Side-chain replacements in an antibody Fv against a DUF951 domain-containing protein

The target was a DUF951 domain-containing protein from the Terrabacteria group: MISNDEYQLDSIVEMKKAHPCLSKSKQFKVVRLGADIKIKCLGCGNIIMLERNDFNSKVKKILKK

The starting Fv, numbered sequentially along each chain, was: VH: EVQLVESGPSLVKPSQTLSLTCSVTGDSITRNYWNWIRKFPGNKLEFMGYISYSGRTVYKPSLKSRISITRDTSKNQYFLQLNSVTAEDTATYYCARLHAIGNLIFAPIGYWGQGTSVTVSS VL: DIQMTQTTSSLSASLGDGITISCRASQDISNELNWYQQKPDGTVKLLIYYASRLQSGVPSRFSGSGSGTDYSLTISNLEQEDIATYFCQQSEELPWTFGGGTKLEIK

Co-folded model of the target and the binder:
């Protein structure tokens, strides 16, 4: 589980599971911070929303801070 | 498949508290985000707030001093309380869930209830 | 708050025509623009999300376009069932805000 200070707006992360889109991408860009965070799939461009602590548990690694 | 149904009084007196219930079938309110949205006379829509899958709330700032959104997970229901109402709170009130594909949640509103009309009048 | 403007409040068109409904945001919303249809019976449905993504079950004669502050909904080959009010909505930042709606009538 990563902590909140390991990433910021526009950070790129690898998620533990691929987004269910045709791109098979695990790479996401952080596009909104807060108690609810939004991340954009770099494969298909879809923006998903989840609670921040849930996000922190689902990140595999930070690719770009 | 997912259905949301609003219920509560259709007439509330000024200065009182408006209380509404959203009854949900076809999904669990411990998943996704559960919203209250209202439509004023003249077709103006306003997002009021939501309760998240973990029970955390977010409110429109202009309503924050008078709004409360709560839930009862055992009944699969969530609630709106709006305190100190005036005629300006007269609207059709909708409960709504965000769009989802599998476990992924998207910000647009995917399902709306039928709406319930509330008039605030003395 | 981000203001959403639909300058056309009502439109009349004939069956089989194409129409375009415009929506403008007061600031860049990075394609986080959604379209909803409210039928005369009050039923509300999501049509398009993220500016151009067609919701499952929505006919392909509906399409969305735009970027930045300027967005459009296009309905081609109009059918009787398309009589409705259409609302745009931004989901870029809270509080989410809606346009004033465009009522479509078939003449």
């Amino acid at each position: 589980m990563i902590s909140n200070d390991e990433y910021q707006l526009d950070s790129i992360v690898e998620m533990k599971k691929a987004h269910p889109c045709l791109s098979k991408s695990k790479q996401f860009k952080v596009v909104r911070l807060g108690a609810d965070i939004k991340i954009k799939c770099l494969g298909c461009g879809n923006i998903i929303m989840l609670e921040r602590n849930d996000f922190n548990s689902k990140v595999k690694k930070i690719l770009k801070k | 498949e997912v259905q949301l149904v609003e219920s509560g009084p259709s007439l509330v007196k000024p200065s009182q508290t408006l209380s509404l219930t959203c009854s949900v079938t076809g999904d669990s309110i411990t998943r996704n985000y559960w919203n209250w949205i209202r439509k004023f006379p003249g077709n103006k829509l306003e997002f009021m707030g939501y309760i998240s899958y973990s029970g955390r709330t977010v409110y429109k700032p202009s309503l924050k001093s008078r709004i409360s959104i709560t839930r009862d997970t055992s009944k699969n229901q969530y609630f709106l309380q709006l305190n100190s109402v005036t005629a300006e709170d007269t609207a059709t009130y909708y409960c709504a869930r965000l769009h989802a594909i599998g476990n992924l949640i998207f910000a647009p509103i995917g399902y709306w209830g039928q709406g319930t009309s509330v008039t605030v009048s003395s | 708050d981000i203001q959403m403007t639909q300058t056309t409040s009502s439109l009349s068109a004939s069956l089989g025509d194409g129409i375009t409904i415009s929506c403008r945001a007061s600031q860049d919303i990075s394609n986080e623009l959604n379209w909803y249809q409210q039928k005369p019976d009050g039923t509300v449905k999501l049509l398009i999300y993220y500016a151009s993504r067609l919701q499952s079950g929505v006919p392909s004669r509906f399409s969305g376009s735009g970027s930045g502050t300027d967005y459009s909904l296009t309905i081609s080959n109009l059918e009787q069932e398309d009589i409705a009010t259409y609302f745009c909505q931004q989901s870029e930042e809270l509080p989410w805000t809606f346009g004033g709606g465009t009522k479509l009538e078939i003449k």

All structures, and all gains or losses in binding, were computed rather than measured.

(1) Heavy V58→T replaced a CDR-H2 valine that only grazed target D36. Relative to the starting design, which served as the first template, predicted binding was better, and the replacement was kept. The threonine made the same marginal contact. A hydroxyl may suit the surroundings of a carboxylate better than a methyl does, but no new bond accounted for the gain.

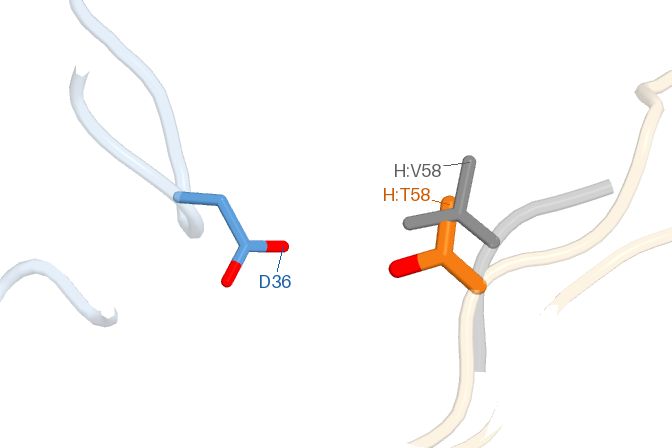
Heavy V58→T is shown beside target D36, with the old side chain in gray, the new one in orange and the target in blue. In every panel, a dashed line is a polar contact in that particular model; the text goes by what most predictions agree on, which may be fewer bonds.

(2) Heavy A100→I enlarged a CDR-H3 residue that had no consistent contact with the target. Given this replacement, binding was expected to diminish, and the template retained alanine. The isoleucine did not engage the target either, so the contacts left the loss unexplained.

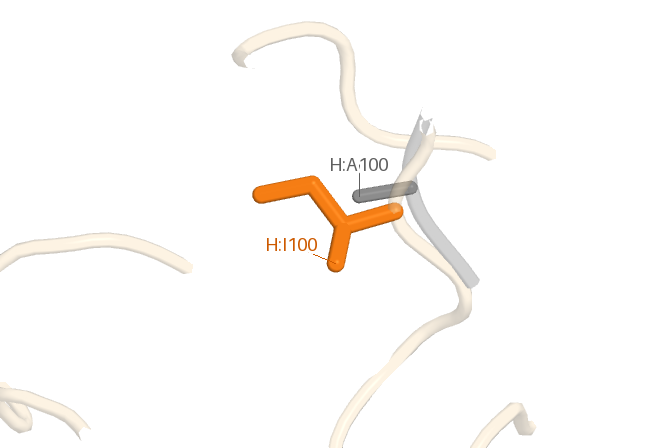
Heavy A100→I is shown, with no target residue near enough to be drawn.

(3) Light S91→T and E92→K changed neighbouring CDR-L3 residues whose backbones hydrogen-bonded to target K38. With both, the modelled Fv appeared to bind more tightly, and this variant became the template. Light T91 kept its backbone bond, whereas light K92 only brushed target R32 and K38. Placing a lysine near basic residues offered no obvious electrostatic advantage. An effect on loop shape was possible, but neither replacement could be credited alone.

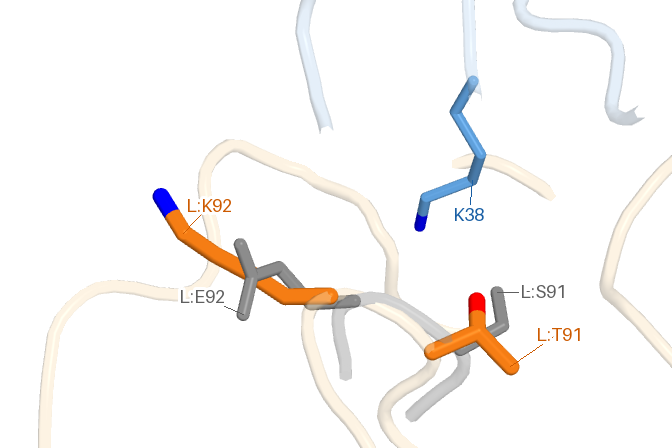
Light S91→T and E92→K are shown with target K38.

(4) Light L94→V shortened a CDR-L3 leucine that rested against target R32. Variant and template were about equivalent in predicted binding, and leucine stayed. The valine scarcely reached the arginine, suggesting that this packing contributed little.

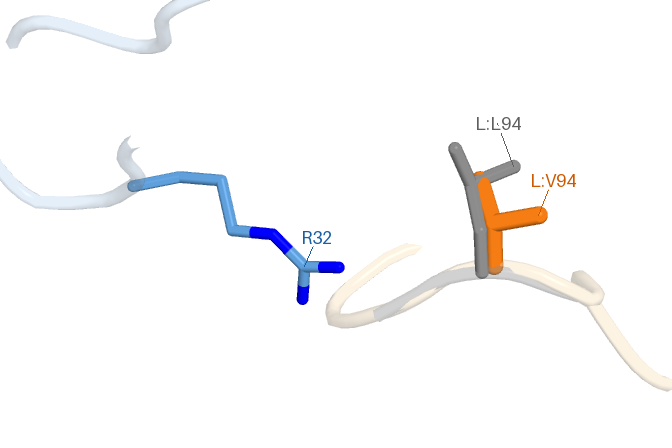
Light L94→V is shown with target R32.

(5) Heavy S54→I and L104→I were made together. The CDR-H2 serine had hydrogen-bonded to target E51, and the CDR-H3 leucine had lain against target H19, P20 and I48. The model expected greatly diminished binding, and neither replacement was kept. Heavy I54 met E51 with a nonpolar surface in place of a hydroxyl, while heavy I104 retained P20 and I48 but lost H19. Depriving the carboxylate of a polar partner, loosening the CDR-H3 fit, or both could have caused the loss.

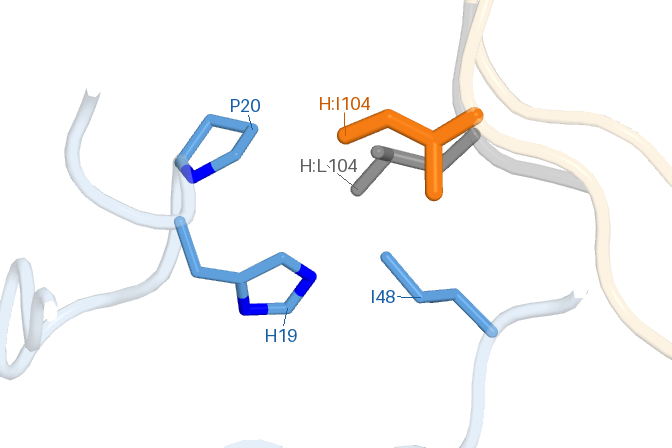
Heavy L104→I is shown with target H19, P20 and I48.

(6) Heavy L98→N and A107→P in CDR-H3 were combined with light S52→N in CDR-L2. The leucine had packed against target M49, the alanine had just reached it, and the serine had made no lasting target contact. In the prediction this Fv bound more tightly, and all three replacements entered the template. Heavy P107 lay against target K38, I47 and M49, heavy N98 only skimmed M49, and light N52 remained unengaged. Light K92 gained a backbone bond to target K38, while light W96 lost its packing against target M49. The proline ring plausibly added nonpolar contact and stiffened the loop, although no variant isolated it.

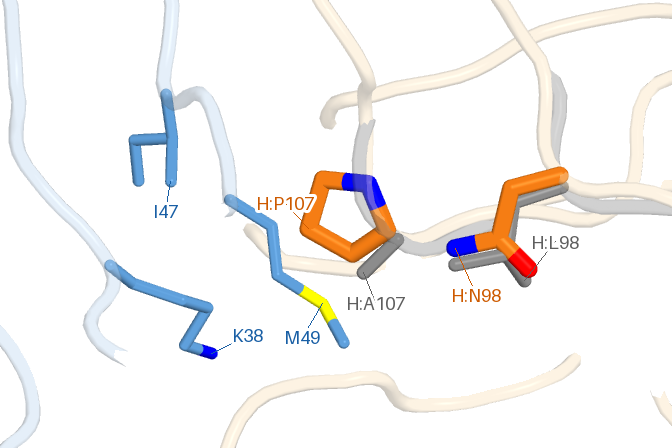
Heavy L98→N and A107→P are shown with target K38, I47 and M49.

(7) Heavy Y50→T and Y53→F replaced two CDR-H2 tyrosines. The first had hydrogen-bonded to target D36 and packed against D36 and M49. The second had rested on target E51 and bonded to its backbone and to target D54. Against the template, computed binding was far worse, and the pair was discarded. Heavy T50 had no stable target contact, and heavy F53 kept the packing without the hydrogen bonds. The loss of phenolic hydroxyls at this acidic patch was a likely cause, along with the missing ring at heavy position 50.

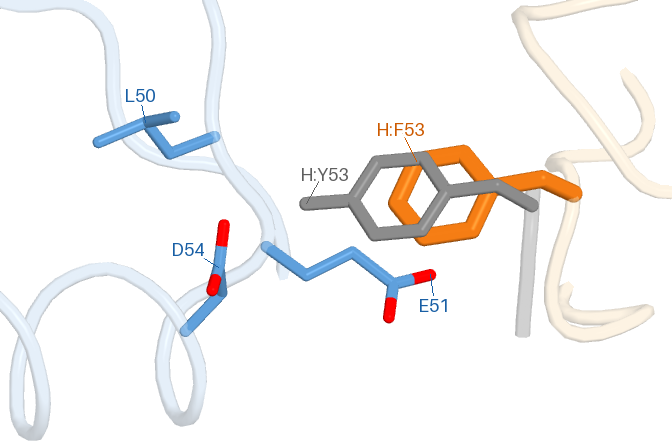
Heavy Y53→F is shown with target L50, E51 and D54.

(8) Heavy Y33→W was paired with heavy Y53→N. The CDR-H1 tyrosine at 33 had packed against target D36 and M49 and hydrogen-bonded to D36 and the E51 backbone, while heavy Y53 had engaged target E51 and D54. Given these replacements, expected binding fell sharply, and the template stood. Heavy W33 covered target D36, M49 and L50 without hydrogen bonding, and heavy N53 hardly reached E51. Heavy T58 gained a bond to D36, and packing against M49 passed from heavy Y50 to light W96. These new contacts apparently could not make up for tyrosines that supplied both a ring and a well-placed hydroxyl.

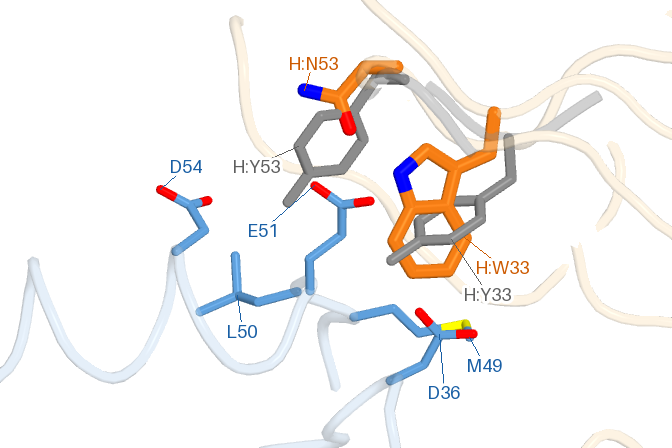
Heavy Y33→W and Y53→N are shown with target D36, M49, L50, E51 and D54.

(9) Heavy F106→L replaced a CDR-H3 ring lying on target N46 and I48, and light E32→L replaced a CDR-L1 glutamate that formed a salt bridge with target K38 and touched I47. With both, the modelled Fv bound much less tightly, and neither was retained. Heavy L106 only grazed I47 and I48, while light L32 kept I47 but could not pair with the lysine. Heavy P107 also lost its packing against target M49, and light K92 its backbone bond to K38. Lost charge pairing and reduced packing may both have contributed.

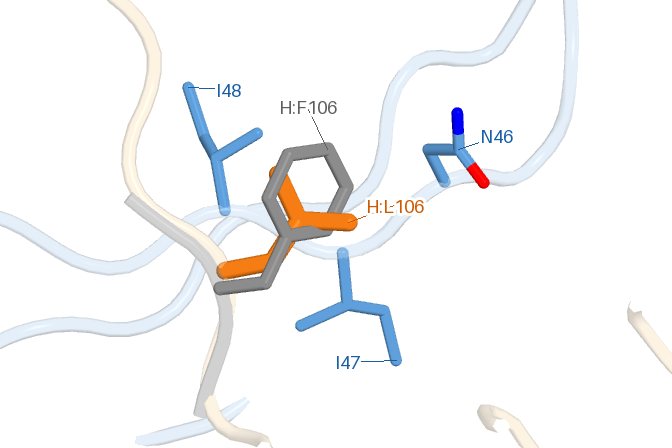
Heavy F106→L is shown with target N46, I47 and I48.

(10) Light T91→S and K92→D changed the CDR-L3 pair whose backbones bonded to target K38. Predicted binding was far worse than that of the template, which was left unchanged. Both backbone bonds persisted, so the contacts did not explain the result. Together with variant 3, it suggested a preference for threonine and lysine over serine and an acidic residue, without showing which position mattered.

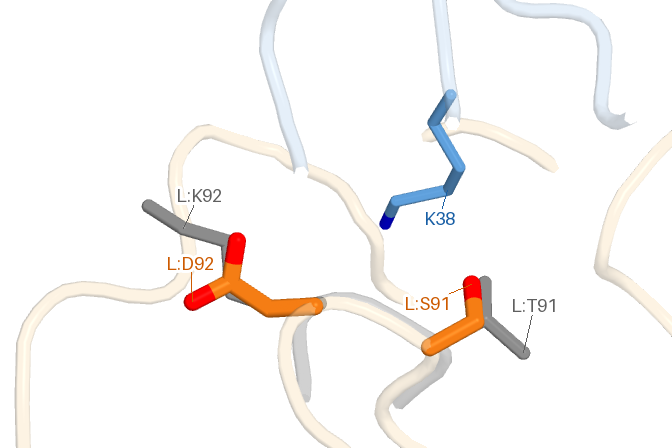
Light T91→S and K92→D are shown with target K38.

(11) Heavy Y53→L, heavy F106→K and light R53→L were introduced together. The tyrosine had engaged target E51 and D54, and the phenylalanine target N46 and I48. The CDR-L2 arginine had lain against target N46 and hydrogen-bonded to it and to the target C44 backbone. The model expected diminished binding, and the variant was set aside. Heavy L53 and light L53 made only glancing contact with E51 and N46, respectively. Heavy K106 hydrogen-bonded to N46, and the heavy S54 backbone gained a bond to E51. These bonds may have partly offset the lost polar contacts and aromatic packing.

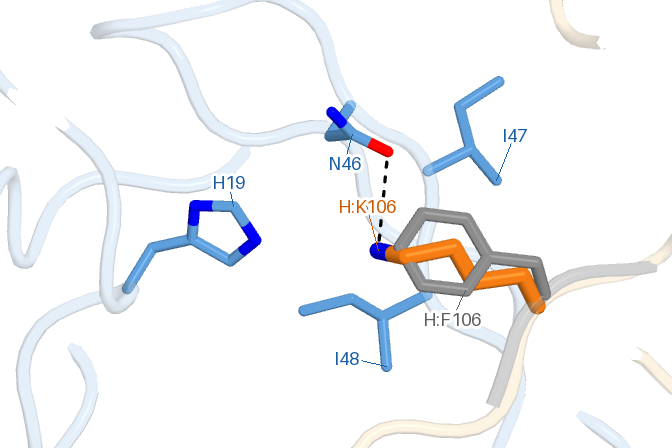
Heavy F106→K is shown with target H19, N46, I47 and I48.

(12) Heavy I105→L altered a CDR-H3 residue whose backbone hydrogen-bonded to that of target M49. With leucine, the Fv was predicted to bind less tightly, and isoleucine stayed. The backbone bond survived, but heavy P107 no longer packed against target I47. The β-branched isoleucine, which favours an extended backbone, may have held the loop in better alignment with the target strand.

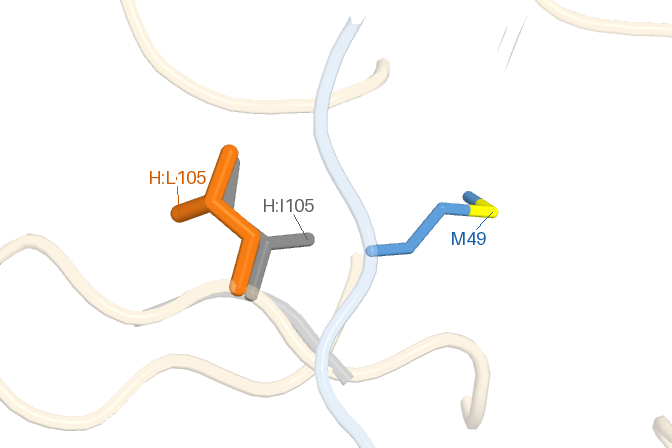
Heavy I105→L is shown with target M49.

(13) Heavy F106→Y added a hydroxyl to the ring resting on target N46 and I48. Compared with the template, computed binding was better, and the replacement was carried forward. The tyrosine preserved the packing and formed a hydrogen bond to target H19. That bond was the likely source of the gain, as it came without giving up the ring that leucine and lysine had lacked.

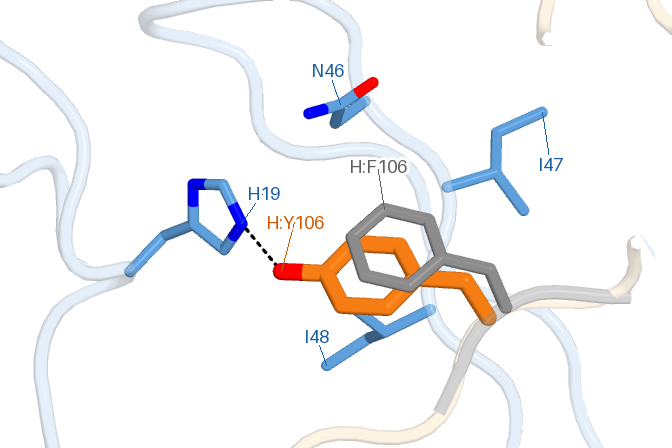
Heavy F106→Y is shown with target H19, N46, I47 and I48.

(14) Heavy Y33→K put a flexible, positively charged side chain in place of the tyrosine contacting target D36, M49 and E51. Given lysine, binding was expected to be greatly diminished, and tyrosine was retained. The complex could not be modelled reliably, so no new contacts could be assigned. A complementary charge was apparently no substitute for the ring and its hydroxyl.

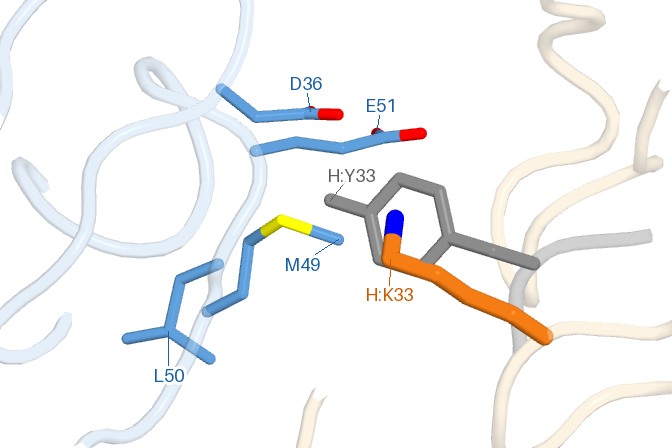
Heavy Y33→K is shown with target D36, M49, L50 and E51.

(15) Light L94→M replaced the leucine lying against target R32 with an unbranched side chain. With methionine, the modelled Fv appeared to bind about as tightly, and the template was unchanged. Like valine, methionine made only faint contact with the arginine, again suggesting that close packing here was dispensable.

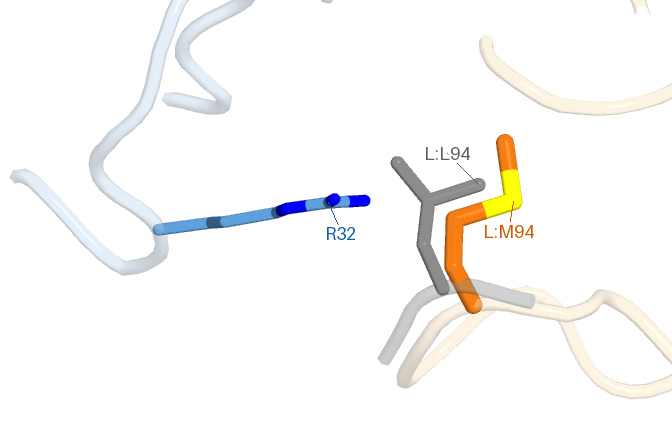
Light L94→M is shown with target R32.

The best design was variant 13, which carried heavy V58→T, L98→N, F106→Y and A107→P, and light S52→N, S91→T and E92→K. Its predicted binding was far better than that of the starting Fv, and its interface was modelled with confidence.

Its sequence was: VH: EVQLVESGPSLVKPSQTLSLTCSVTGDSITRNYWNWIRKFPGNKLEFMGYISYSGRTTYKPSLKSRISITRDTSKNQYFLQLNSVTAEDTATYYCARNHAIGNLIYPPIGYWGQGTSVTVSS VL: DIQMTQTTSSLSASLGDGITISCRASQDISNELNWYQQKPDGTVKLLIYYANRLQSGVPSRFSGSGSGTDYSLTISNLEQEDIATYFCQQTKELPWTFGGGTKLEIK

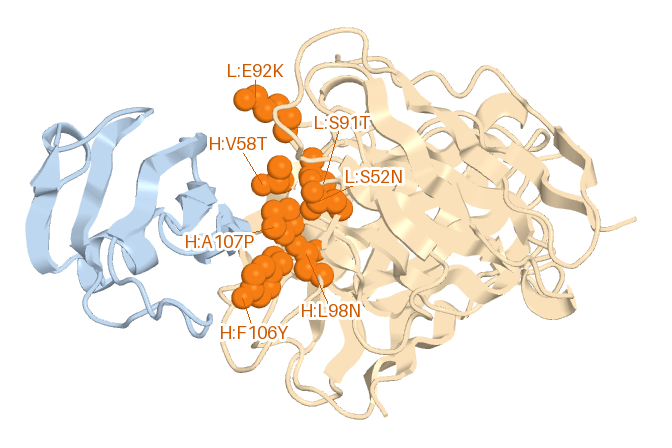
The final complex is shown with the target in pale blue, the Fv in pale orange and the side chains that differ from the start as orange spheres.

At the acidic patch of target D36, E51 and D54, the predictions favoured hydrogen-bond donors: tyrosines at heavy 33, 50 and 53 and serine at heavy 54. Heavy S52 and the salt-bridging heavy R56 completed this network but were never varied. Along target N46 to M49, the predictions favoured a closely packed CDR-H3, with leucine at heavy 104, β-branched isoleucine at 105, tyrosine at 106 reaching to target H19, and proline at 107. Around target K38, they favoured an acidic light E32 together with light T91 and K92, while light R53 and the unvaried light Y50 bonded to target C44 and K40, respectively.

Single replacements supported the preferences at heavy 33, 105 and 106 and for threonine at heavy 58, and showed that light 94 tolerated valine or methionine. The other preferences rested on combined replacements. The changes to avoid, according to the predictions, were removing the heavy-chain aromatic rings or their hydroxyls, exchanging polar partners for aliphatic residues, enlarging heavy A100 to isoleucine, and pairing serine at light 91 with an acidic residue at light 92.